# Minibinder mutants against precorrin-6Y C(5,15)-methyltransferase

The target was precorrin-6Y C(5,15)-methyltransferase (decarboxylating) from Actinomycetes.

Target sequence: MPALRVVTGPAPDALAGLPAPDAVFVGGGVTAPGLLDGCWDALRPAGRLVVHAVTLESERELTLRHAALGGSLTRISVEHAEPLGSLTGWAPSRAVTQWAVTVPEAAGTDEPVPSGTPGEDAR

Starting binder: RRLIMIGPYRNPDGPMTDEQIRERARRVRRMVSRLNPDFSVEEVIAVPTPEPNTYLFIARLLAKEDQ

This is the structural model for those sequences.
Amino acid sequence: MPALRVVTGPAPDALAGLPAPDAVFVGGGVTAPGLLDGCWDALRPAGRLVVHAVTLESERELTLRHAALGGSLTRISVEHAEPLGSLTGWAPSRAVTQWAVTVPEAAGTDEPVPSGTPGEDAR
Amino acid sequence: RRLIMIGPYRNPDGPMTDEQIRERARRVRRMVSRLNPDFSVEEVIAVPTPEPNTYLFIARLLAKEDQ
Repeated sequence: MPALRVVTGPAPDALAGLPAPDAVFVGGGVTAPGLLDGCWDALRPAGRLVVHAVTLESERELTLRHAALGGSLTRISVEHAEPLGSLTGWAPSRAVTQWAVTVPEAAGTDEPVPSGTPGEDAR
Repeated sequence: RRLIMIGPYRNPDGPMTDEQIRERARRVRRMVSRLNPDFSVEEVIAVPTPEPNTYLFIARLLAKEDQ
């Protein structure tokens, strides 16, 4: 079984001894002040941020950030078959808006996706 | 190796108890393991945030077969 460690002090101070994450998934709390900025700043260059929103207020935050920072914006809708009286009907779940983005490489490494992918950038 | 941060998770009834933290950590481990089949989860770290009753979970992964 993998180890579980519980840190008693709060982020961000509690994160100081940890390497920058390669990926962050945010499943809620999108409108909390500083949350997404903190996640963005904590990620290593080329790290992935994936955020889900189910409210209009949260979706607005994601659309604003997508416009500013790029990435992909996806609307996900799912329906489940459920009883409808003596028959069966589709029951929709609340739609989820997903914003997925890669943090740019740092200026000191200013080479986007170099040899493994066709690149347009000059080196 | 890989570091994945998941959250935030808020407990509306107050700070998470030790058992609540363990249960959430198990869920994080299962999710991260399914999404990263070439890695094993070595550690899950539960980190409180400045928001009340709110936690981040950080999974530290090691590649299963490094050449």

All structures and binding effects were predicted by computer, not measured.

Mutant 1. Introduced into the starting binder, L3I + I45D + A46W was a predicted setback for binding. No reliable pose emerged. In the binder's first strand, L3 had packed against target P19 and P21. In its second, I45 had rested on target R5, and A46 had formed backbone hydrogen bonds with target R5 and V7. Tryptophan may have crowded this strand pairing, but the mutations were not tested separately.

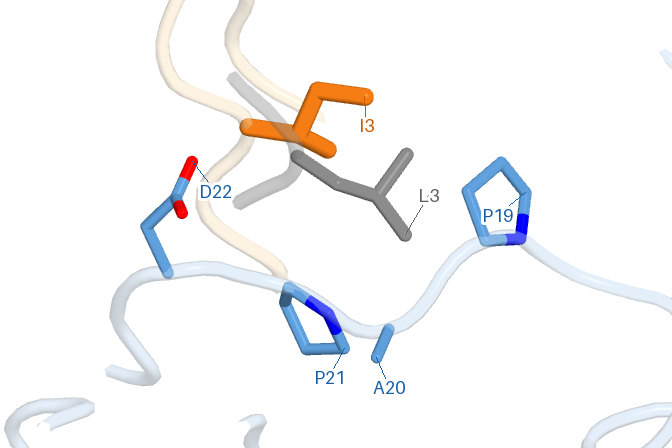
L3I beside target P19, A20, P21 and D22, with the old side chain gray, the new one orange and target residues blue. Here and below, any dashes link polar atoms that lie close in one sampled model; only those that persist from model to model count as bonds in the text.

Mutant 2. Checked computationally, R24Q looked like a wash. Neither arginine nor glutamine at this position in the binder's first helix kept a steady contact with the target, which probably explains why removing the charge mattered little. The starting binder remained the running best.

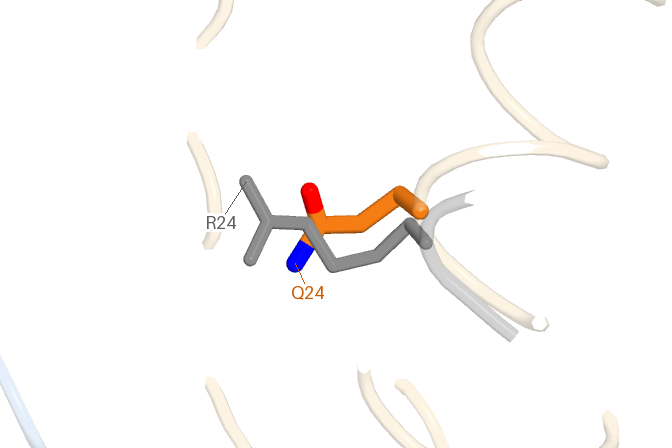
R24Q, with no target residue close enough to be drawn.

Mutant 3. For predicted binding, R29Q was inconsequential. Glutamine lay against target P2 as arginine had, suggesting that this helix position needed no positive charge to cover the proline ring. Elsewhere, binder A46 stopped packing against target V6. The mutation was not kept.

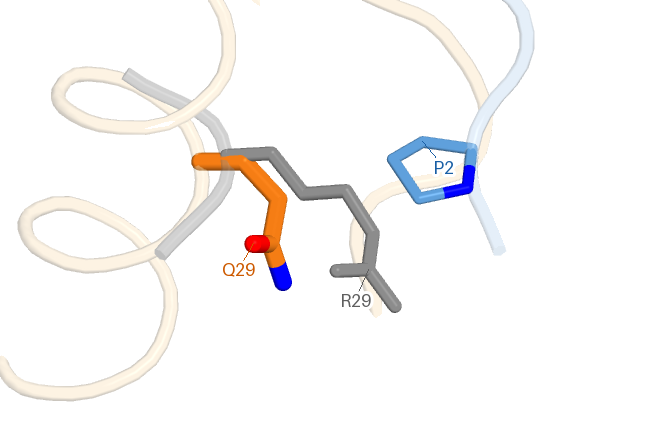
R29Q next to target P2.

Mutant 4. The R1L + I45H + E51Q variant was expected to bind more weakly than the running best. It had no dependable pose. Binder loop residues R1 and E51 had only grazed the target, R1 at P19 and D22 and E51 at P33. Binder I45 had packed against target R5, making the more polar histidine a plausible but unproven cause.

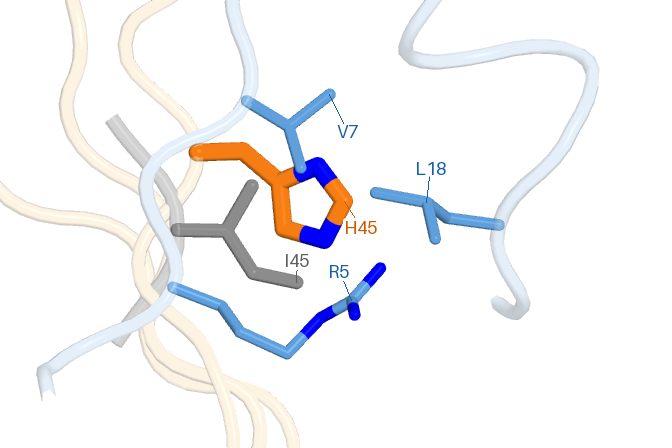
I45H with target R5, V7 and L18.

Mutant 5. The computed effect of E43L + A46R was unfavorable for binding. The binder could not be placed with confidence. Its E43 had packed against target A3 and formed a salt bridge with target R5, which leucine cannot make. At binder position 46, a long, positive side chain replaced the alanine paired with that same arginine. Either mutation could have unsettled the second strand.

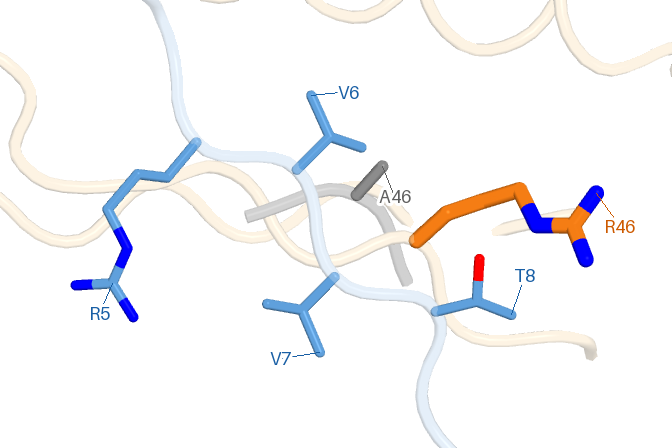
A46R alongside target R5, V6, V7 and T8.

Mutant 6. On the modelling, E43D was a loss for binding. No credible pose remained. Aspartate keeps glutamate's charge but is one methylene shorter, so it may have reached target A3 and R5 less well, a loss this particular binder apparently could not absorb.

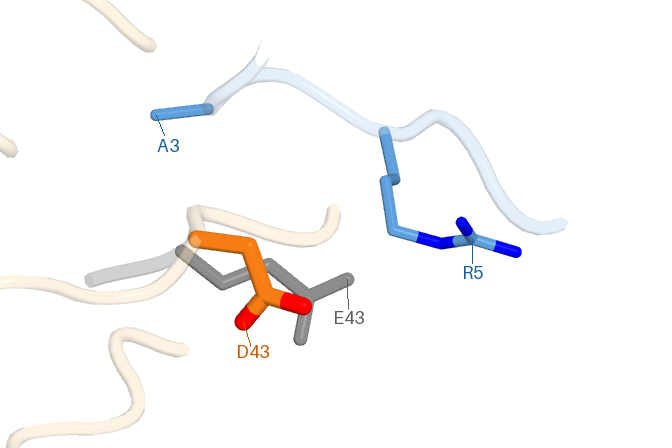
E43D near target A3 and R5.

Mutant 7. Introduced into the starting binder, P8G was a large predicted improvement for binding. Proline, in the binder's first strand, had packed against target G28 and L35, whereas glycine only brushed target G28 and G29. The pose shifted and the strand pairing slid by one residue. Binder R2 took over L3's backbone hydrogen bond with target D22, while L3 left target P19 and P21 to pack against A23. Removing the rigid ring probably freed the strand to adopt this register. This mutant became the running best.

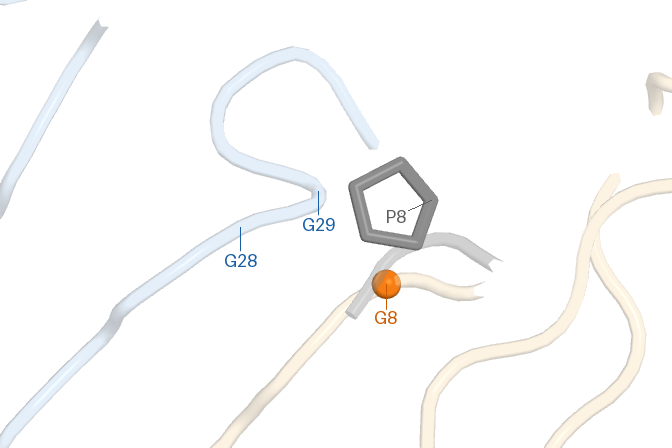
P8G by target G28 and G29, with the old binder laid onto the new pose.

Mutant 8. Checked computationally, I4Q + I45Q looked like a major downgrade. It gave no trustworthy pose. In the running best, binder I4 packed against target L15, P21 and V24, and its backbone paired with target A23 and F25. Binder I45 lay against target R5 and V7. Polar amides probably suited these largely nonpolar contacts poorly, though their separate costs were unknown.

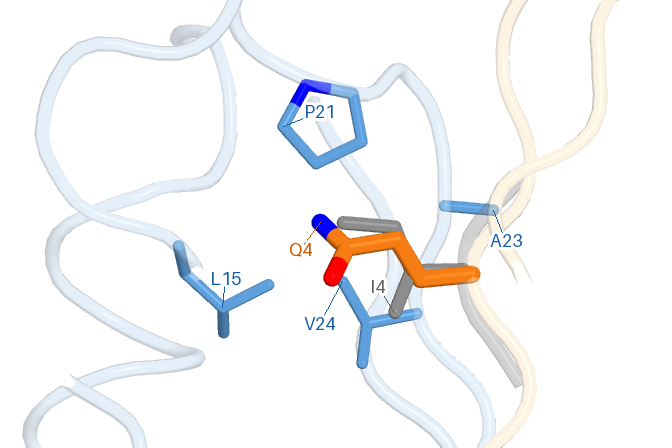
I4Q among target L15, P21, A23 and V24, with the mutant laid onto the earlier design's pose.

Mutant 9. For predicted binding, L56F was severely harmful. The complex had no convincing pose. From the binder's third strand, L56 had nestled against the target's helical residues A11 and L35. Phenylalanine is also hydrophobic, so its larger, rigid ring was the likely problem.

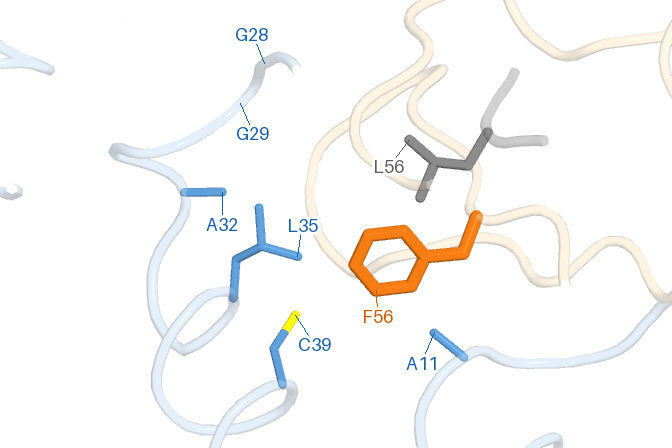
L56F amid target A11, G28, G29, A32, L35 and C39.

Mutant 10. The A46S + P50L variant was expected to bind far more weakly than the running best. Binder S46 kept the backbone bonds to target R5 and V7, and L50, in a loop, touched target P10 as well as P33. However, the pose shifted. Binder P48 gained contacts with target T8, G9 and A11, while binder R2 lost its hydrogen bonds to target D22 and binder L3 left target A23. The added contacts apparently did not make up for the disturbed first strand.

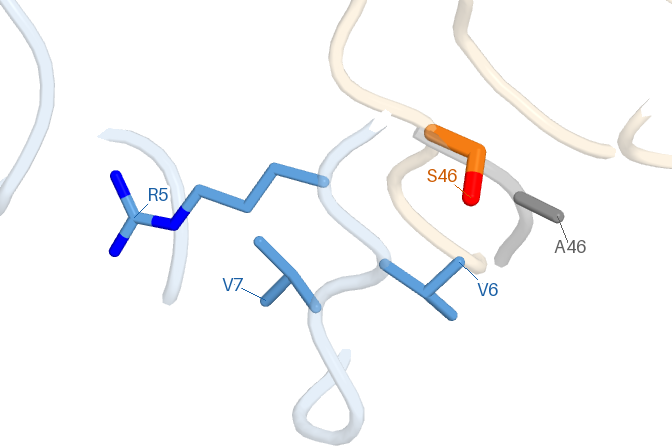
A46S opposite target R5, V6 and V7.

Mutant 11. The computed effect of R1I + E43D was favorable for binding. At the binder's N-terminus, isoleucine packed against target D22, which arginine had only skimmed. Binder D43 lost the salt bridge to target R5 and scarcely reached target A3, and binder V47 left target V7. E43D alone had hurt in mutant 6, so the new terminal packing or the P8G background may have made it tolerable. Both mutations entered the running best.

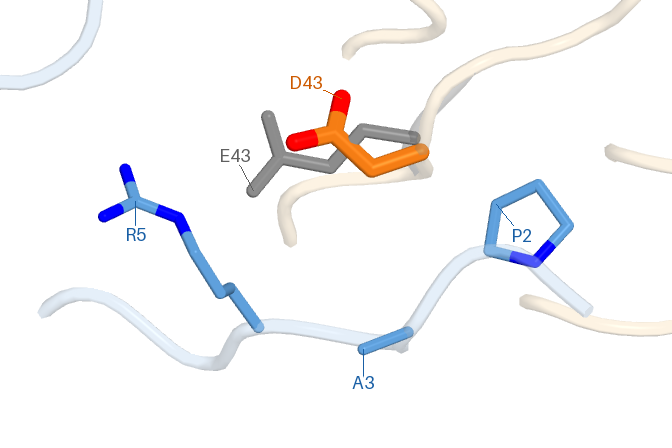
E43D facing target P2, A3 and R5.

Mutant 12. On the modelling, L3N + R29I + D43A was a heavy loss for binding. Binder I29 still covered target P2, and A43, like the aspartate, made only slight contact. The larger change was in the first strand. Binder N3 gave up leucine's packing on target A23 and hydrogen-bonded to target D22, displacing binder R2, while binder M5 paired with target A23 and F25. This resembled the starting register, hinting that L3 had helped hold the newer one, although L3N was not isolated.

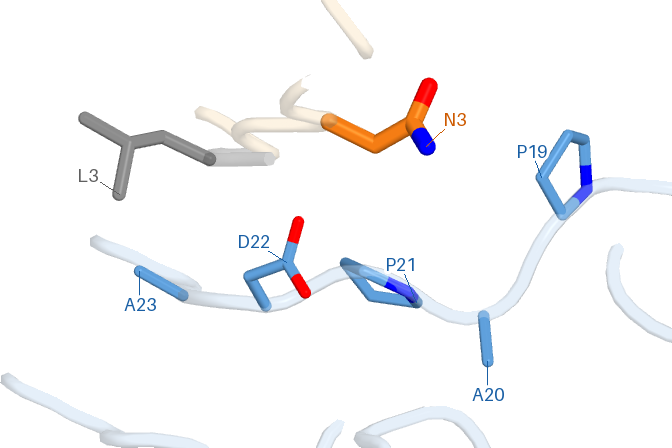
L3N with target P19, A20, P21, D22 and A23.

Mutant 13. Introduced into the running best, E42L was a severe predicted setback for binding. No reliable pose was found. Binder E42, in the second strand, had made only glancing contact with target P2 and A3, so the contacts did not explain the size of the effect.

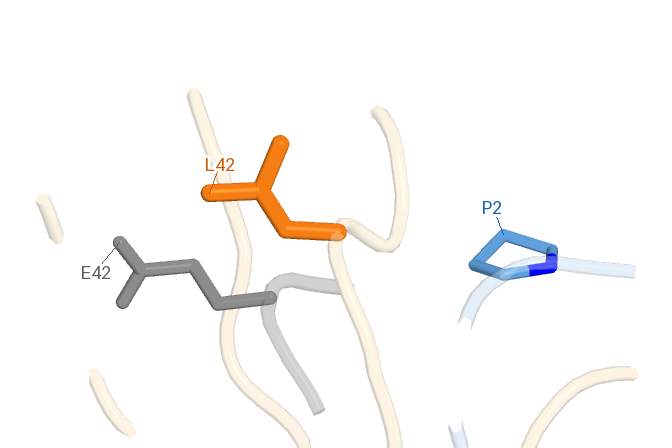
E42L close to target P2.

Mutant 14. Checked computationally, I45V + P50L + L56A looked like a steep downgrade. The binder had no well-defined placement. Its I45 had packed against target V7, its P50 against target P33, and its L56 against target G29 and L35. Valine and alanine trimmed two hydrophobic contacts, while leucine removed a loop proline's rigidity. Any of these could have contributed.

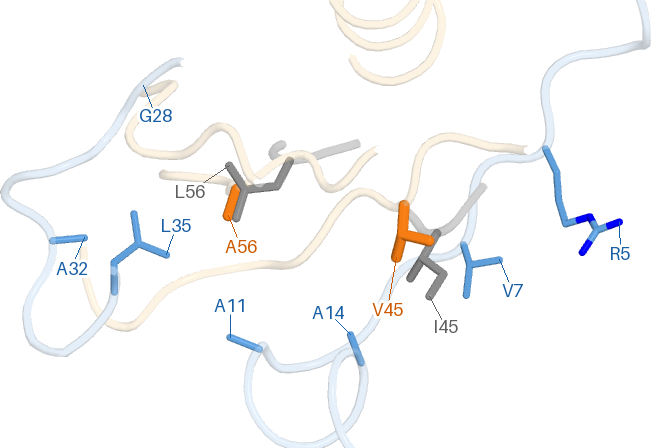
I45V + L56A with target R5, V7, A11, A14, G28, A32 and L35.

Mutant 15. For predicted binding, I1P + D43E + E51R was beneficial. Binder E43 regained its packing on target A3 and its salt bridge with target R5. Binder P1 touched target D22 more lightly than isoleucine had, and binder R51 brushed target T31, where glutamate had made no steady contact. Binder R2, I21 and L56 gained packing on target P21, L4 and A32, respectively. Glutamate's longer reach was a plausible contributor, but was not isolated here. All three mutations were carried forward.

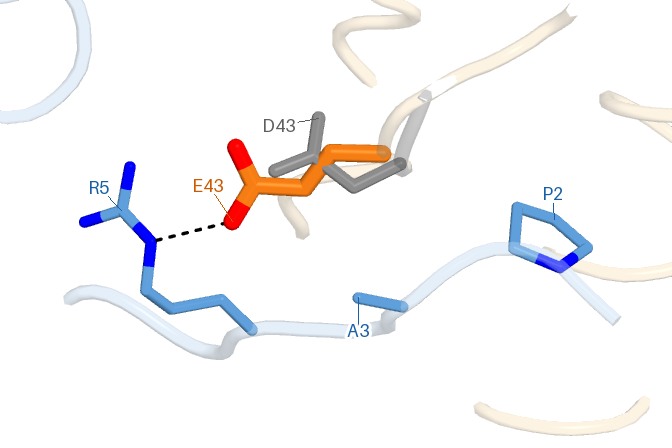
D43E beside target P2, A3 and R5.

Mutant 16. The R26Y + T49I + I58P variant was expected to bind far more weakly than the running best. It yielded no dependable pose. Binder R26, in the helix, had lacked steady target contact, and loop residue T49 had only grazed target A32. Binder I58 had packed against target L15 from the third strand. Proline lacks a backbone NH and often breaks strands, making I58P the likeliest, though unconfirmed, cause.

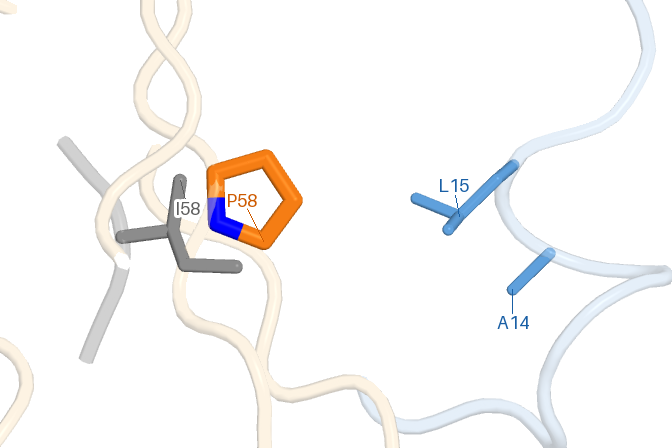
I58P next to target A14 and L15.

The best design overall was mutant 15, which differed from the start by R1P + P8G + E51R. It had a confidently modelled interface and far better predicted binding than the starting binder.

Final binder: PRLIMIGGYRNPDGPMTDEQIRERARRVRRMVSRLNPDFSVEEVIAVPTPRPNTYLFIARLLAKEDQ

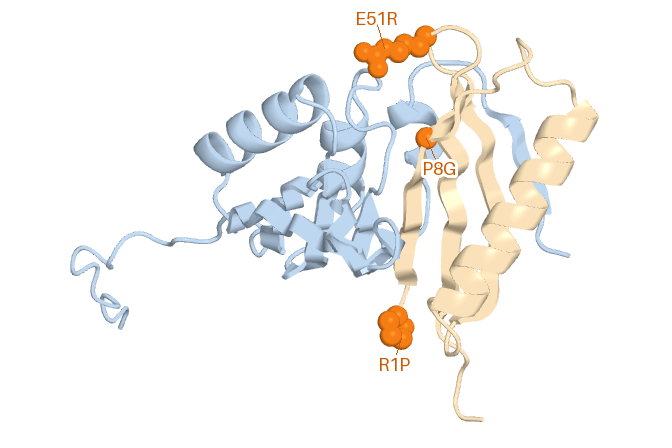
The whole final complex, with the target pale blue, the binder pale orange and side chains that differ from the start as orange spheres.

The predictions favored a binder that paired with two target strands. Binder R2, I4 and I6 made backbone bonds along target D22 to G27, in the register that came with glycine at binder position 8. Binder E42, V44 and A46 did the same with target A3, R5 and V7.

Around these strands, the models favored aliphatic side chains: binder L3 on target A23, I4 on target P21 and V24, I45 on target R5 and V7, L56 on target G29, A32 and L35, and I58 on target L15. Glutamate at binder position 43 supplied a salt bridge to target R5, although aspartate was tolerated in one background. The binder's helix covered target P2 and L4, and accepted glutamine at position 24 or 29.

The clearest things to avoid were proline at binder position 8, phenylalanine at 56 and leucine at 42. With less certainty, because they were tried only in combinations, the predictions also disfavored polar residues at binder positions 3, 4 and 45, replacing A46 or P50, shrinking I45 or L56, and proline at 58.